# A nanobody against a helical face of an Rgg-type regulator

The surface covered by this nanobody was a mostly helical patch, edged by a short loop, in which lysines lay among aromatic and aliphatic side chains. It belonged to an HTH-type transcriptional regulator Rgg C-terminal domain-containing protein from Leuconostoc. All structures and binding outcomes described here were computed, not measured.

Target sequence: MYSKVGTDITDFRNDLNEKYTSTDMTTLKQRYLKIKESSTLTPKNKHHLLMIQATIYHVTFKMATEADQASLLNYFDKIMRWQLYDIYLLECTLNMLHTEKIKPYISDILTQYMAQENKSISHEIVATLMLKYLESSIVQKKDVITEWILSKLSHLKIRENSNFDLWLLFLTALYKQDTDKIDRAYVVTDYLNDPCLKKKFNRIQSAYTKNLIN

Starting nanobody: EVQLVESGGRLVRTGGSLRLSCAASGFTSSLQAMGWFRQAPGKEREVVAAIDLYSPSTWHADFVKGRFTISRDNAKNTVYLQMNSLKPEDTAVYYCAAAAFVADLNSEKDYDYWGQGTQVTVSS

Co-folded model of the target and the binder:
Amino acid sequence: MYSKVGTDITDFRNDLNEKYTSTDMTTLKQRYLKIKESSTLTPKNKHHLLMIQATIYHVTFKMATEADQASLLNYFDKIMRWQLYDIYLLECTLNMLHTEKIKPYISDILTQYMAQENKSISHEIVATLMLKYLESSIVQKKDVITEWILSKLSHLKIRENSNFDLWLLFLTALYKQDTDKIDRAYVVTDYLNDPCLKKKFNRIQSAYTKNLIN
Amino acid sequence: EVQLVESGGRLVRTGGSLRLSCAASGFTSSLQAMGWFRQAPGKEREVVAAIDLYSPSTWHADFVKGRFTISRDNAKNTVYLQMNSLKPEDTAVYYCAAAAFVADLNSEKDYDYWGQGTQVTVSS
């Protein structure tokens, strides 16, 4: 059971991403309650609660309290070498954090990736992290951060893959208000027969156009 | 959609007791938590007490501990706030609120459904 306390961080992160994509809010809420009521207040359990909270907030377009944000930022401030646990904690929580406060951590991860000195940082991890950060910056209406991310994506050798390409196309089109490309992205979701992806794009577009995060 | 209706607010003397009720209707099966908030004139709204609808967990503000108790009746989709040893500083409009998810019971930003409020006035 992937929702048990002490589950491997990769399995936990993958399960959360699946629940976000399918919008399985009932399972997310139940898992949160189980961990919170376990009477175990370990740092790992607190991080798991924050990751579940962020996944729920990703669907509902809410930001964390300043106290919860500060707790995560204080943890990230102490990292010298980014391990997989830390990267997934950042990836799964960044949507509920102010995007401008995250930039130093993203920049550090990119530096370690480009130097090829950190085995925990794969191309797929960087691509996913940068796209999630891009989405968050667009939805939070942080144009300076958005332009910085787009510049880094243009200089990074991100391996083309149809899922990342479609995701990037949609986000860039939304940011630039390119309705033709937005429409094309939706047509592609129809051809893939992927209603969960179409719903995900709809959620992102709604958050941006309706200023749901402000 | 969820609708919340408060009742029970009235004028009471210092040291008195009062019980507030909040009945929830609509799509109540989605709710995880309900709580009571209050706002005195010229002050910011503050959380008073909150209760998880699926576990025994409750939360009470320090300024009401020992005096106020939140409880629930799930069969009636109703939460109550028992208010004892009332003080003039408890004078406020009391709001019932509900949330589909809370990070902590006292996290006001998570409460999306709100009642119209009920006035509690404590005279000296």

Residues are numbered sequentially along each chain, not by an antibody scheme. The target's helices presented K29, Y32, L33, K36, E37, Q53, I56 and Y57, and its loop added K62 to T65.

## Contacts along the target's helices

The change D104->G removed a CDR3 aspartate that formed a salt bridge with target K36. Built from the starting design, this variant was predicted to be by far the weaker binder. It could not be placed reliably on the target, probably because the charge pair was lost, although glycine may also have loosened the loop.

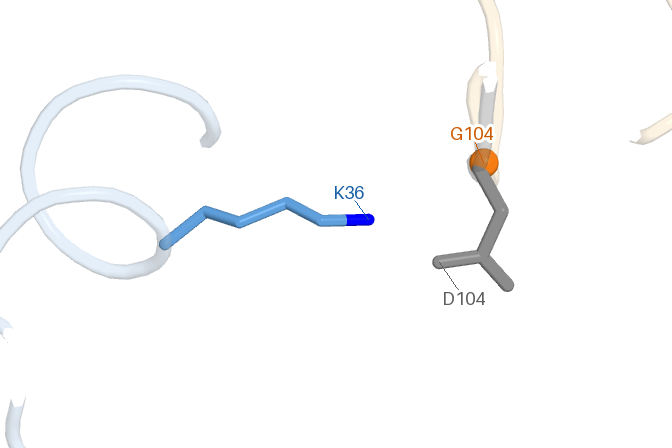
D104->G laid onto the earlier pose beside target K36, with the old side chain in gray, the new residue in orange and the target in blue. Each close-up shows one of several predicted models, with close polar atoms joined by dashes; the text goes by what most predictions agree on, which may be fewer bonds.

In CDR1, S30->Y replaced a serine whose backbone formed a hydrogen bond with target K29. The computed verdict was a loss. The binding mode became uncertain, which the old contact does not readily explain, since tyrosine offers the same backbone.

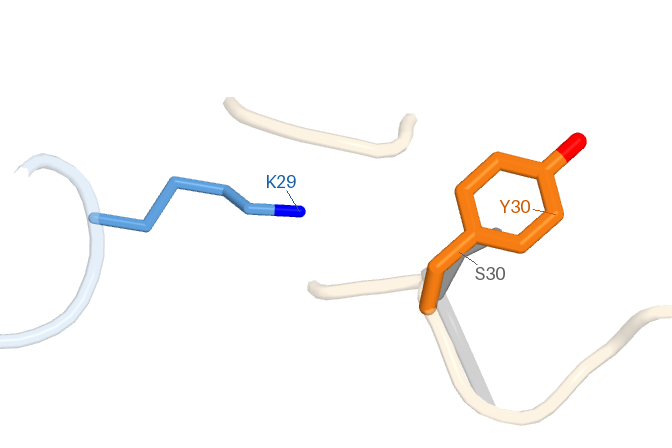
S30->Y laid onto the earlier pose, with target K29.

S55->D put a carboxylate on a CDR2 position that only grazed target E37. Afterwards, the nanobody was predicted to hold the target far more loosely than the starting design did. No dependable arrangement emerged, and repulsion between the two acids is a likely cause.

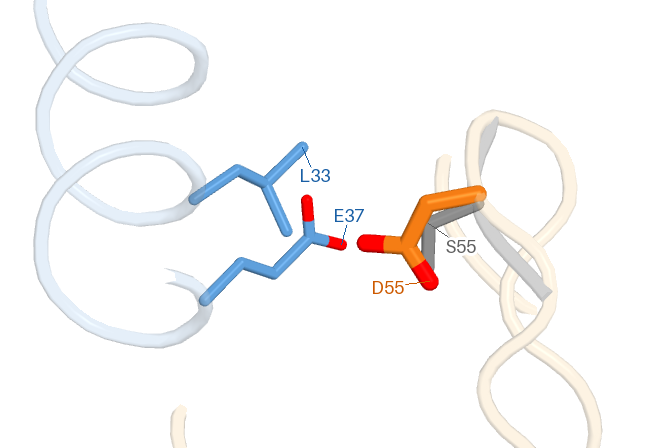
S55->D superimposed on the earlier pose, with target L33 and E37.

V102->L lengthened a CDR3 side chain in faint contact with target Y32. This change was expected to make binding much weaker. The complex was poorly defined, perhaps because the loop had no room for leucine, though so slight a contact gives little evidence.

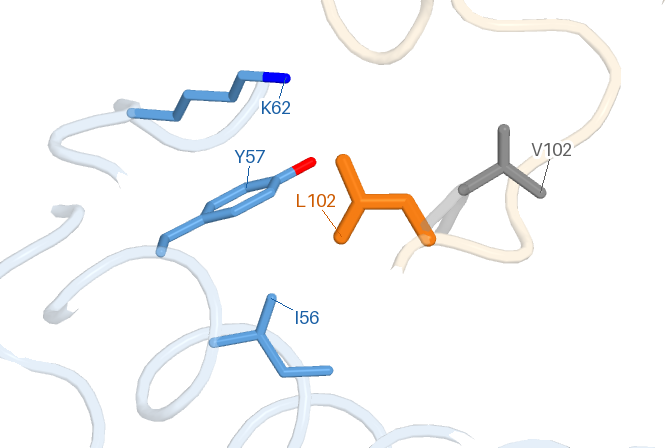
V102->L laid onto the earlier pose, with target I56, Y57 and K62.

## CDR3 at the junction of helix and loop

Binder D110 lay against target Y57 and formed a hydrogen bond with it, while its backbone bonded to target K62. With D110->W in place, the modelled nanobody plausibly bound far worse. It found no convincing position, suggesting that an indole could not stand in for the small polar group.

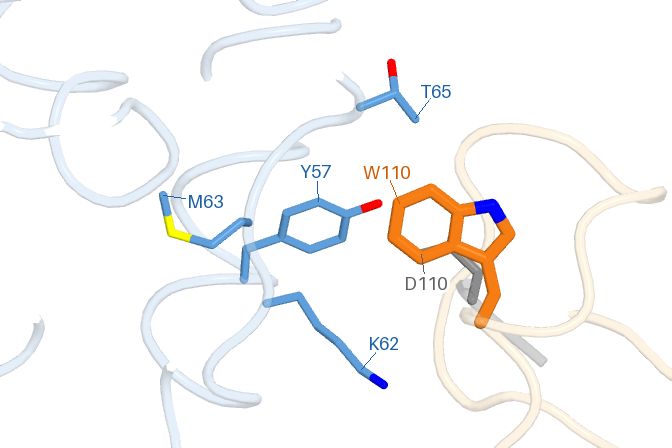
D110->W with target Y57, K62, M63 and T65.

D110->L offered target Y57 a side chain branched like aspartate but nonpolar. Compared with the starting design, it was much the weaker binder in the prediction. Its placement was uncertain, plausibly because leucine's side chain cannot form hydrogen bonds.

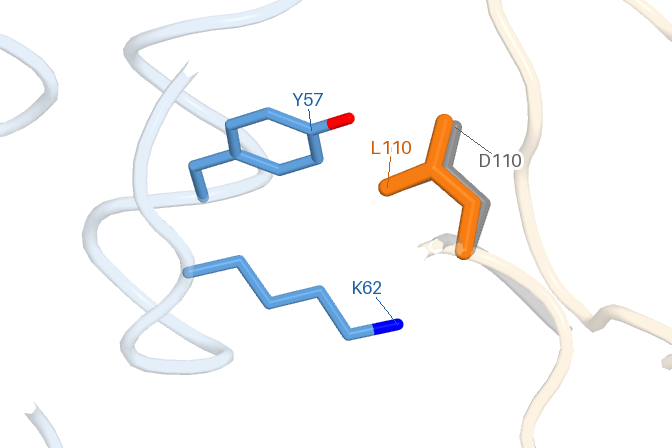
D110->L superimposed on the earlier pose, with target Y57 and K62.

D110->S exchanged the same carboxylate for a short hydroxyl side chain. The predicted result was a loss, milder than the previous two. Although the pose was again unreliable, a small polar residue may have disturbed the site less while still lacking aspartate's reach and charge.

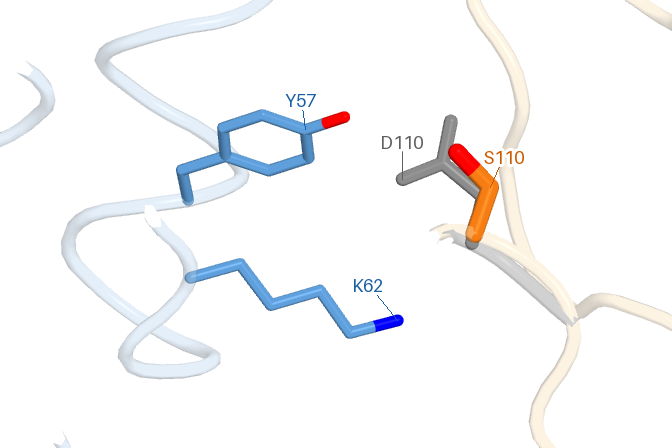
D110->S laid onto the earlier pose, with target Y57 and K62.

K109->V replaced the neighbouring binder lysine, which donated a hydrogen bond to the backbone of target M63. After this change, the computed hold on the target was looser. No trustworthy contacts could be assigned, but valine has neither the length nor the amine for that bond, which may explain the result.

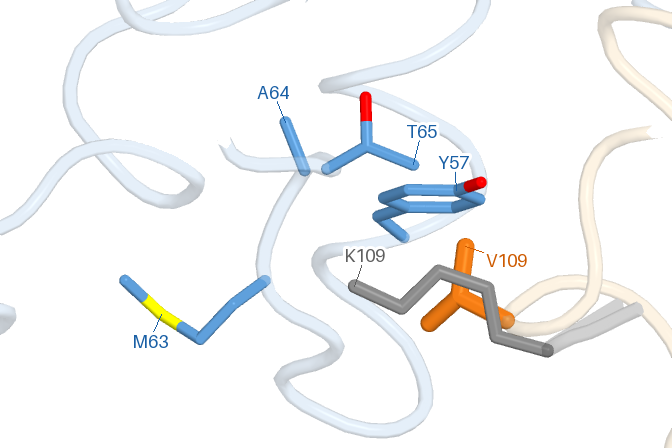
K109->V with target Y57, M63, A64 and T65.

D110->Y put a phenol in place of the aspartate that met target Y57 and K62. Adding it was expected to weaken binding greatly. The complex was left unresolved, so a hydroxyl on a bulky ring apparently could not replace the compact carboxylate. The starting design remained the best so far.

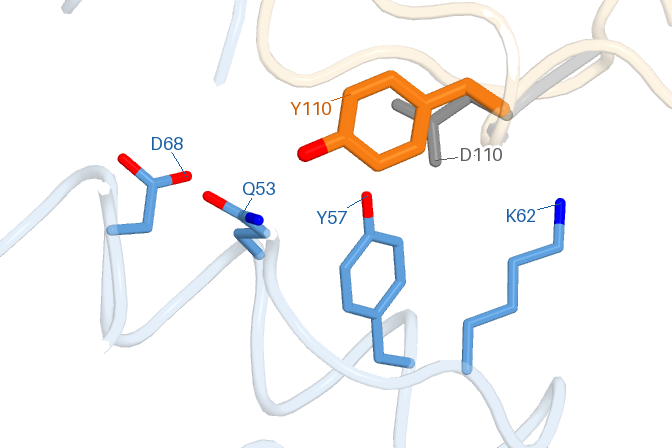
D110->Y laid onto the earlier pose, with target Q53, Y57, K62 and D68.

## The helical stretch from target K29 to E37

A100->T enlarged a CDR3 alanine whose backbone formed a hydrogen bond with target K29. With threonine in place, the modelled nanobody plausibly bound better. The backbone bond persisted and the residue gained no new partner, so the contacts do not explain the improvement, though a β-branched residue might have steadied the loop. T100 was carried forward.

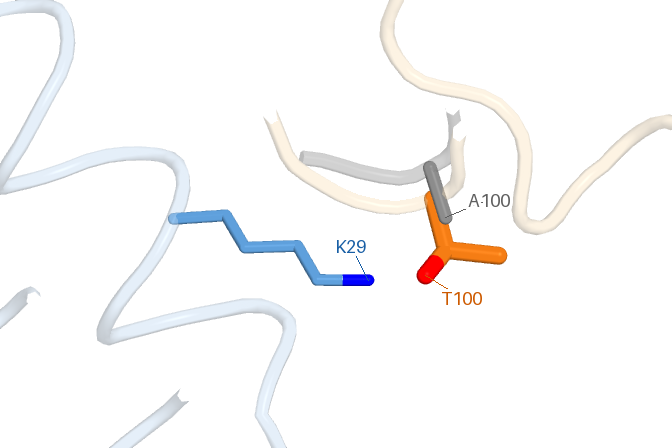
A100->T with target K29.

D52->Q neutralised a CDR2 aspartate that brushed target L33 and, in the starting design, had lain near the like charge of target E37. Built on the T100 design, the variant was predicted to be the stronger binder. Q52 rested against L33, so its longer reach probably helped, as may the removal of negative charge near E37. The best design so far now carried A100->T + D52->Q.

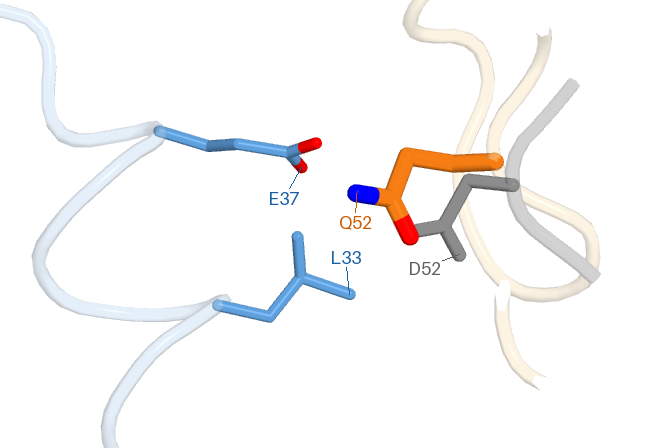
D52->Q with target L33 and E37.

S55->D was then tried in this background, where binder S55 formed a hydrogen bond with target E37. The computed verdict was a large loss. D55 made no lasting contact and the nanobody shifted, separating binder Q52 from target L33 and breaking the hydrogen bonds from binder S57 to target E37 and from binder K109 to the target M63 backbone. Repulsion from E37 would fit both backgrounds, and S55 was retained.

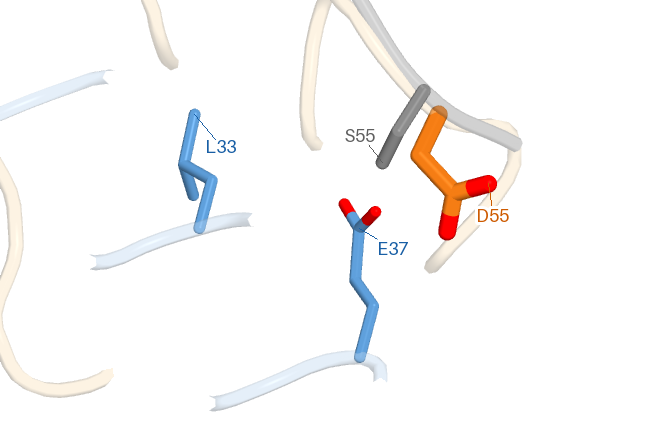
S55->D in the T100 and Q52 background, with target L33 and E37.

## CDR3 between the helices

Binder F101 nestled among target K29, Y32, Q53, I56 and Y57, and F101->L exchanged its ring for a smaller aliphatic group. The nanobody was then predicted to hold on far more loosely than the best design so far. It had no well-defined pose, probably because leucine could not fill the space as the flat ring did.

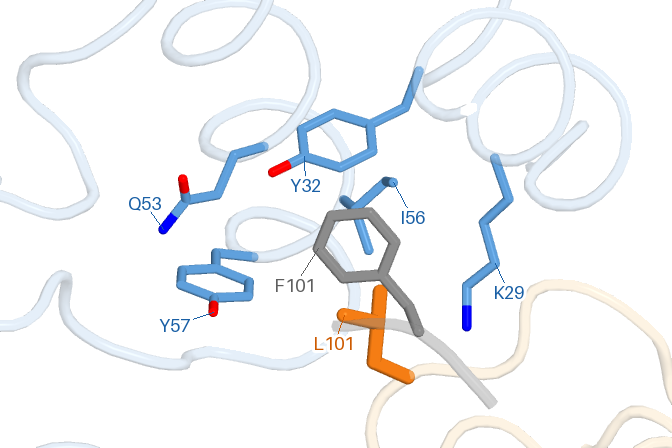
F101->L with target K29, Y32, Q53, I56 and Y57.

F101->V placed a shorter, β-branched side chain at the same site. This change was expected to make binding much weaker. No reliable complex emerged, suggesting that hydrophobicity without sufficient reach was inadequate.

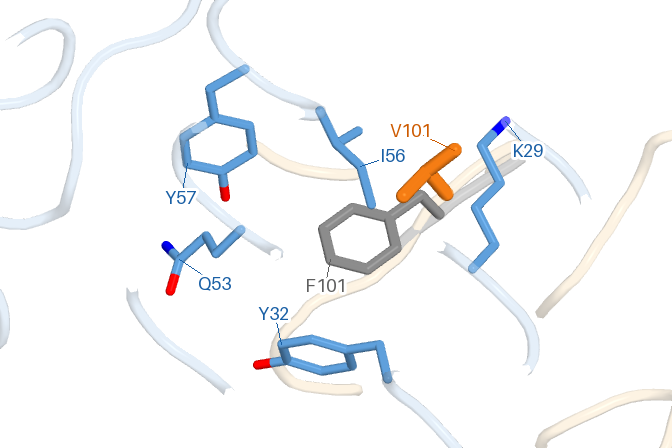
F101->V laid onto the earlier pose, with target K29, Y32, Q53, I56 and Y57.

F101->Y kept the ring that made these contacts and added a hydroxyl at its tip. With tyrosine present, the modelled nanobody plausibly bound far worse. Its position was uncertain, perhaps because the site lacked room or a bonding partner for the hydroxyl. F101 stayed.

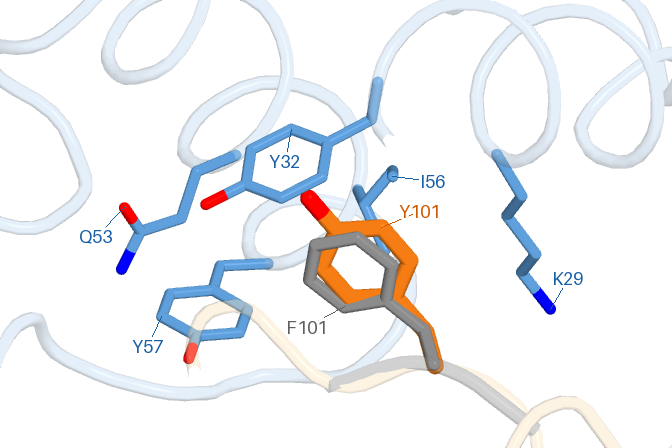
F101->Y superimposed on the earlier pose, with target K29, Y32, Q53, I56 and Y57.

## The CDR2 edge

Y54->L replaced a CDR2 tyrosine that had no consistent contact with the target. Built from the best design so far, this variant was predicted to be the stronger binder. L54 settled against target L33, as Q52 did, and this pairing of leucines probably buried more nonpolar surface. The change was kept.

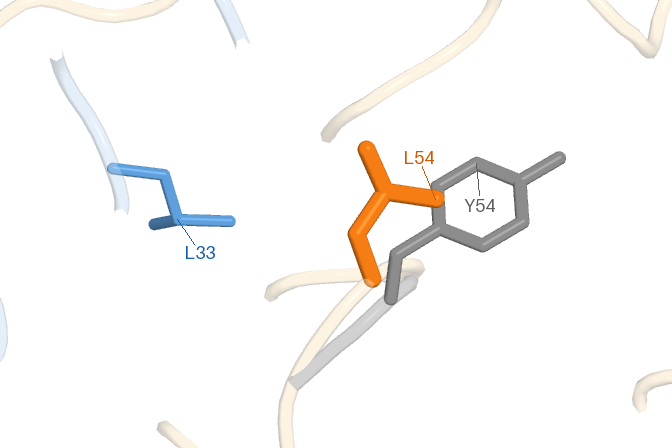
Y54->L with target L33.

## The interface as a whole

The best design overall carried D52->Q + Y54->L + A100->T. It was predicted to bind far better than the starting design, and its interface was modelled with confidence.

Final nanobody: EVQLVESGGRLVRTGGSLRLSCAASGFTSSLQAMGWFRQAPGKEREVVAAIQLLSPSTWHADFVKGRFTISRDNAKNTVYLQMNSLKPEDTAVYYCAAATFVADLNSEKDYDYWGQGTQVTVSS

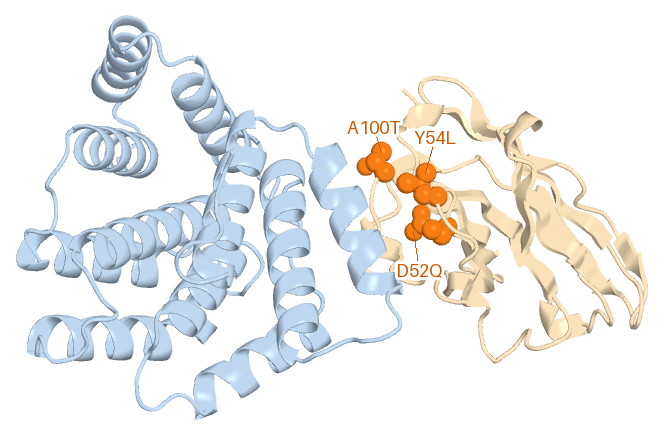
The whole final complex, with the target in pale blue, the binder in pale orange and the side chains that differ from the start as orange spheres.

The predictions favored a CDR3 with phenylalanine at 101 between the target's helices, and aspartates at 104 and 110 to meet target K36 and Y57. They preferred lysine at 109 for the target M63 backbone, valine at 102, and threonine at 100 beside target K29. Binder D112 paired with target K62, and the backbone of binder A103 bonded to target Y32 and K36, but neither position was varied.

In CDR2, the predictions favored glutamine at 52 and leucine at 54 against target L33, with serine at 55 bonding to target E37 alongside the untested binder S57. They disfavored an acid facing E37, loss of the carboxylate at 104 or 110, the larger side chains tried at 30 and 102, and either shrinking or hydroxylating the side chain at 101.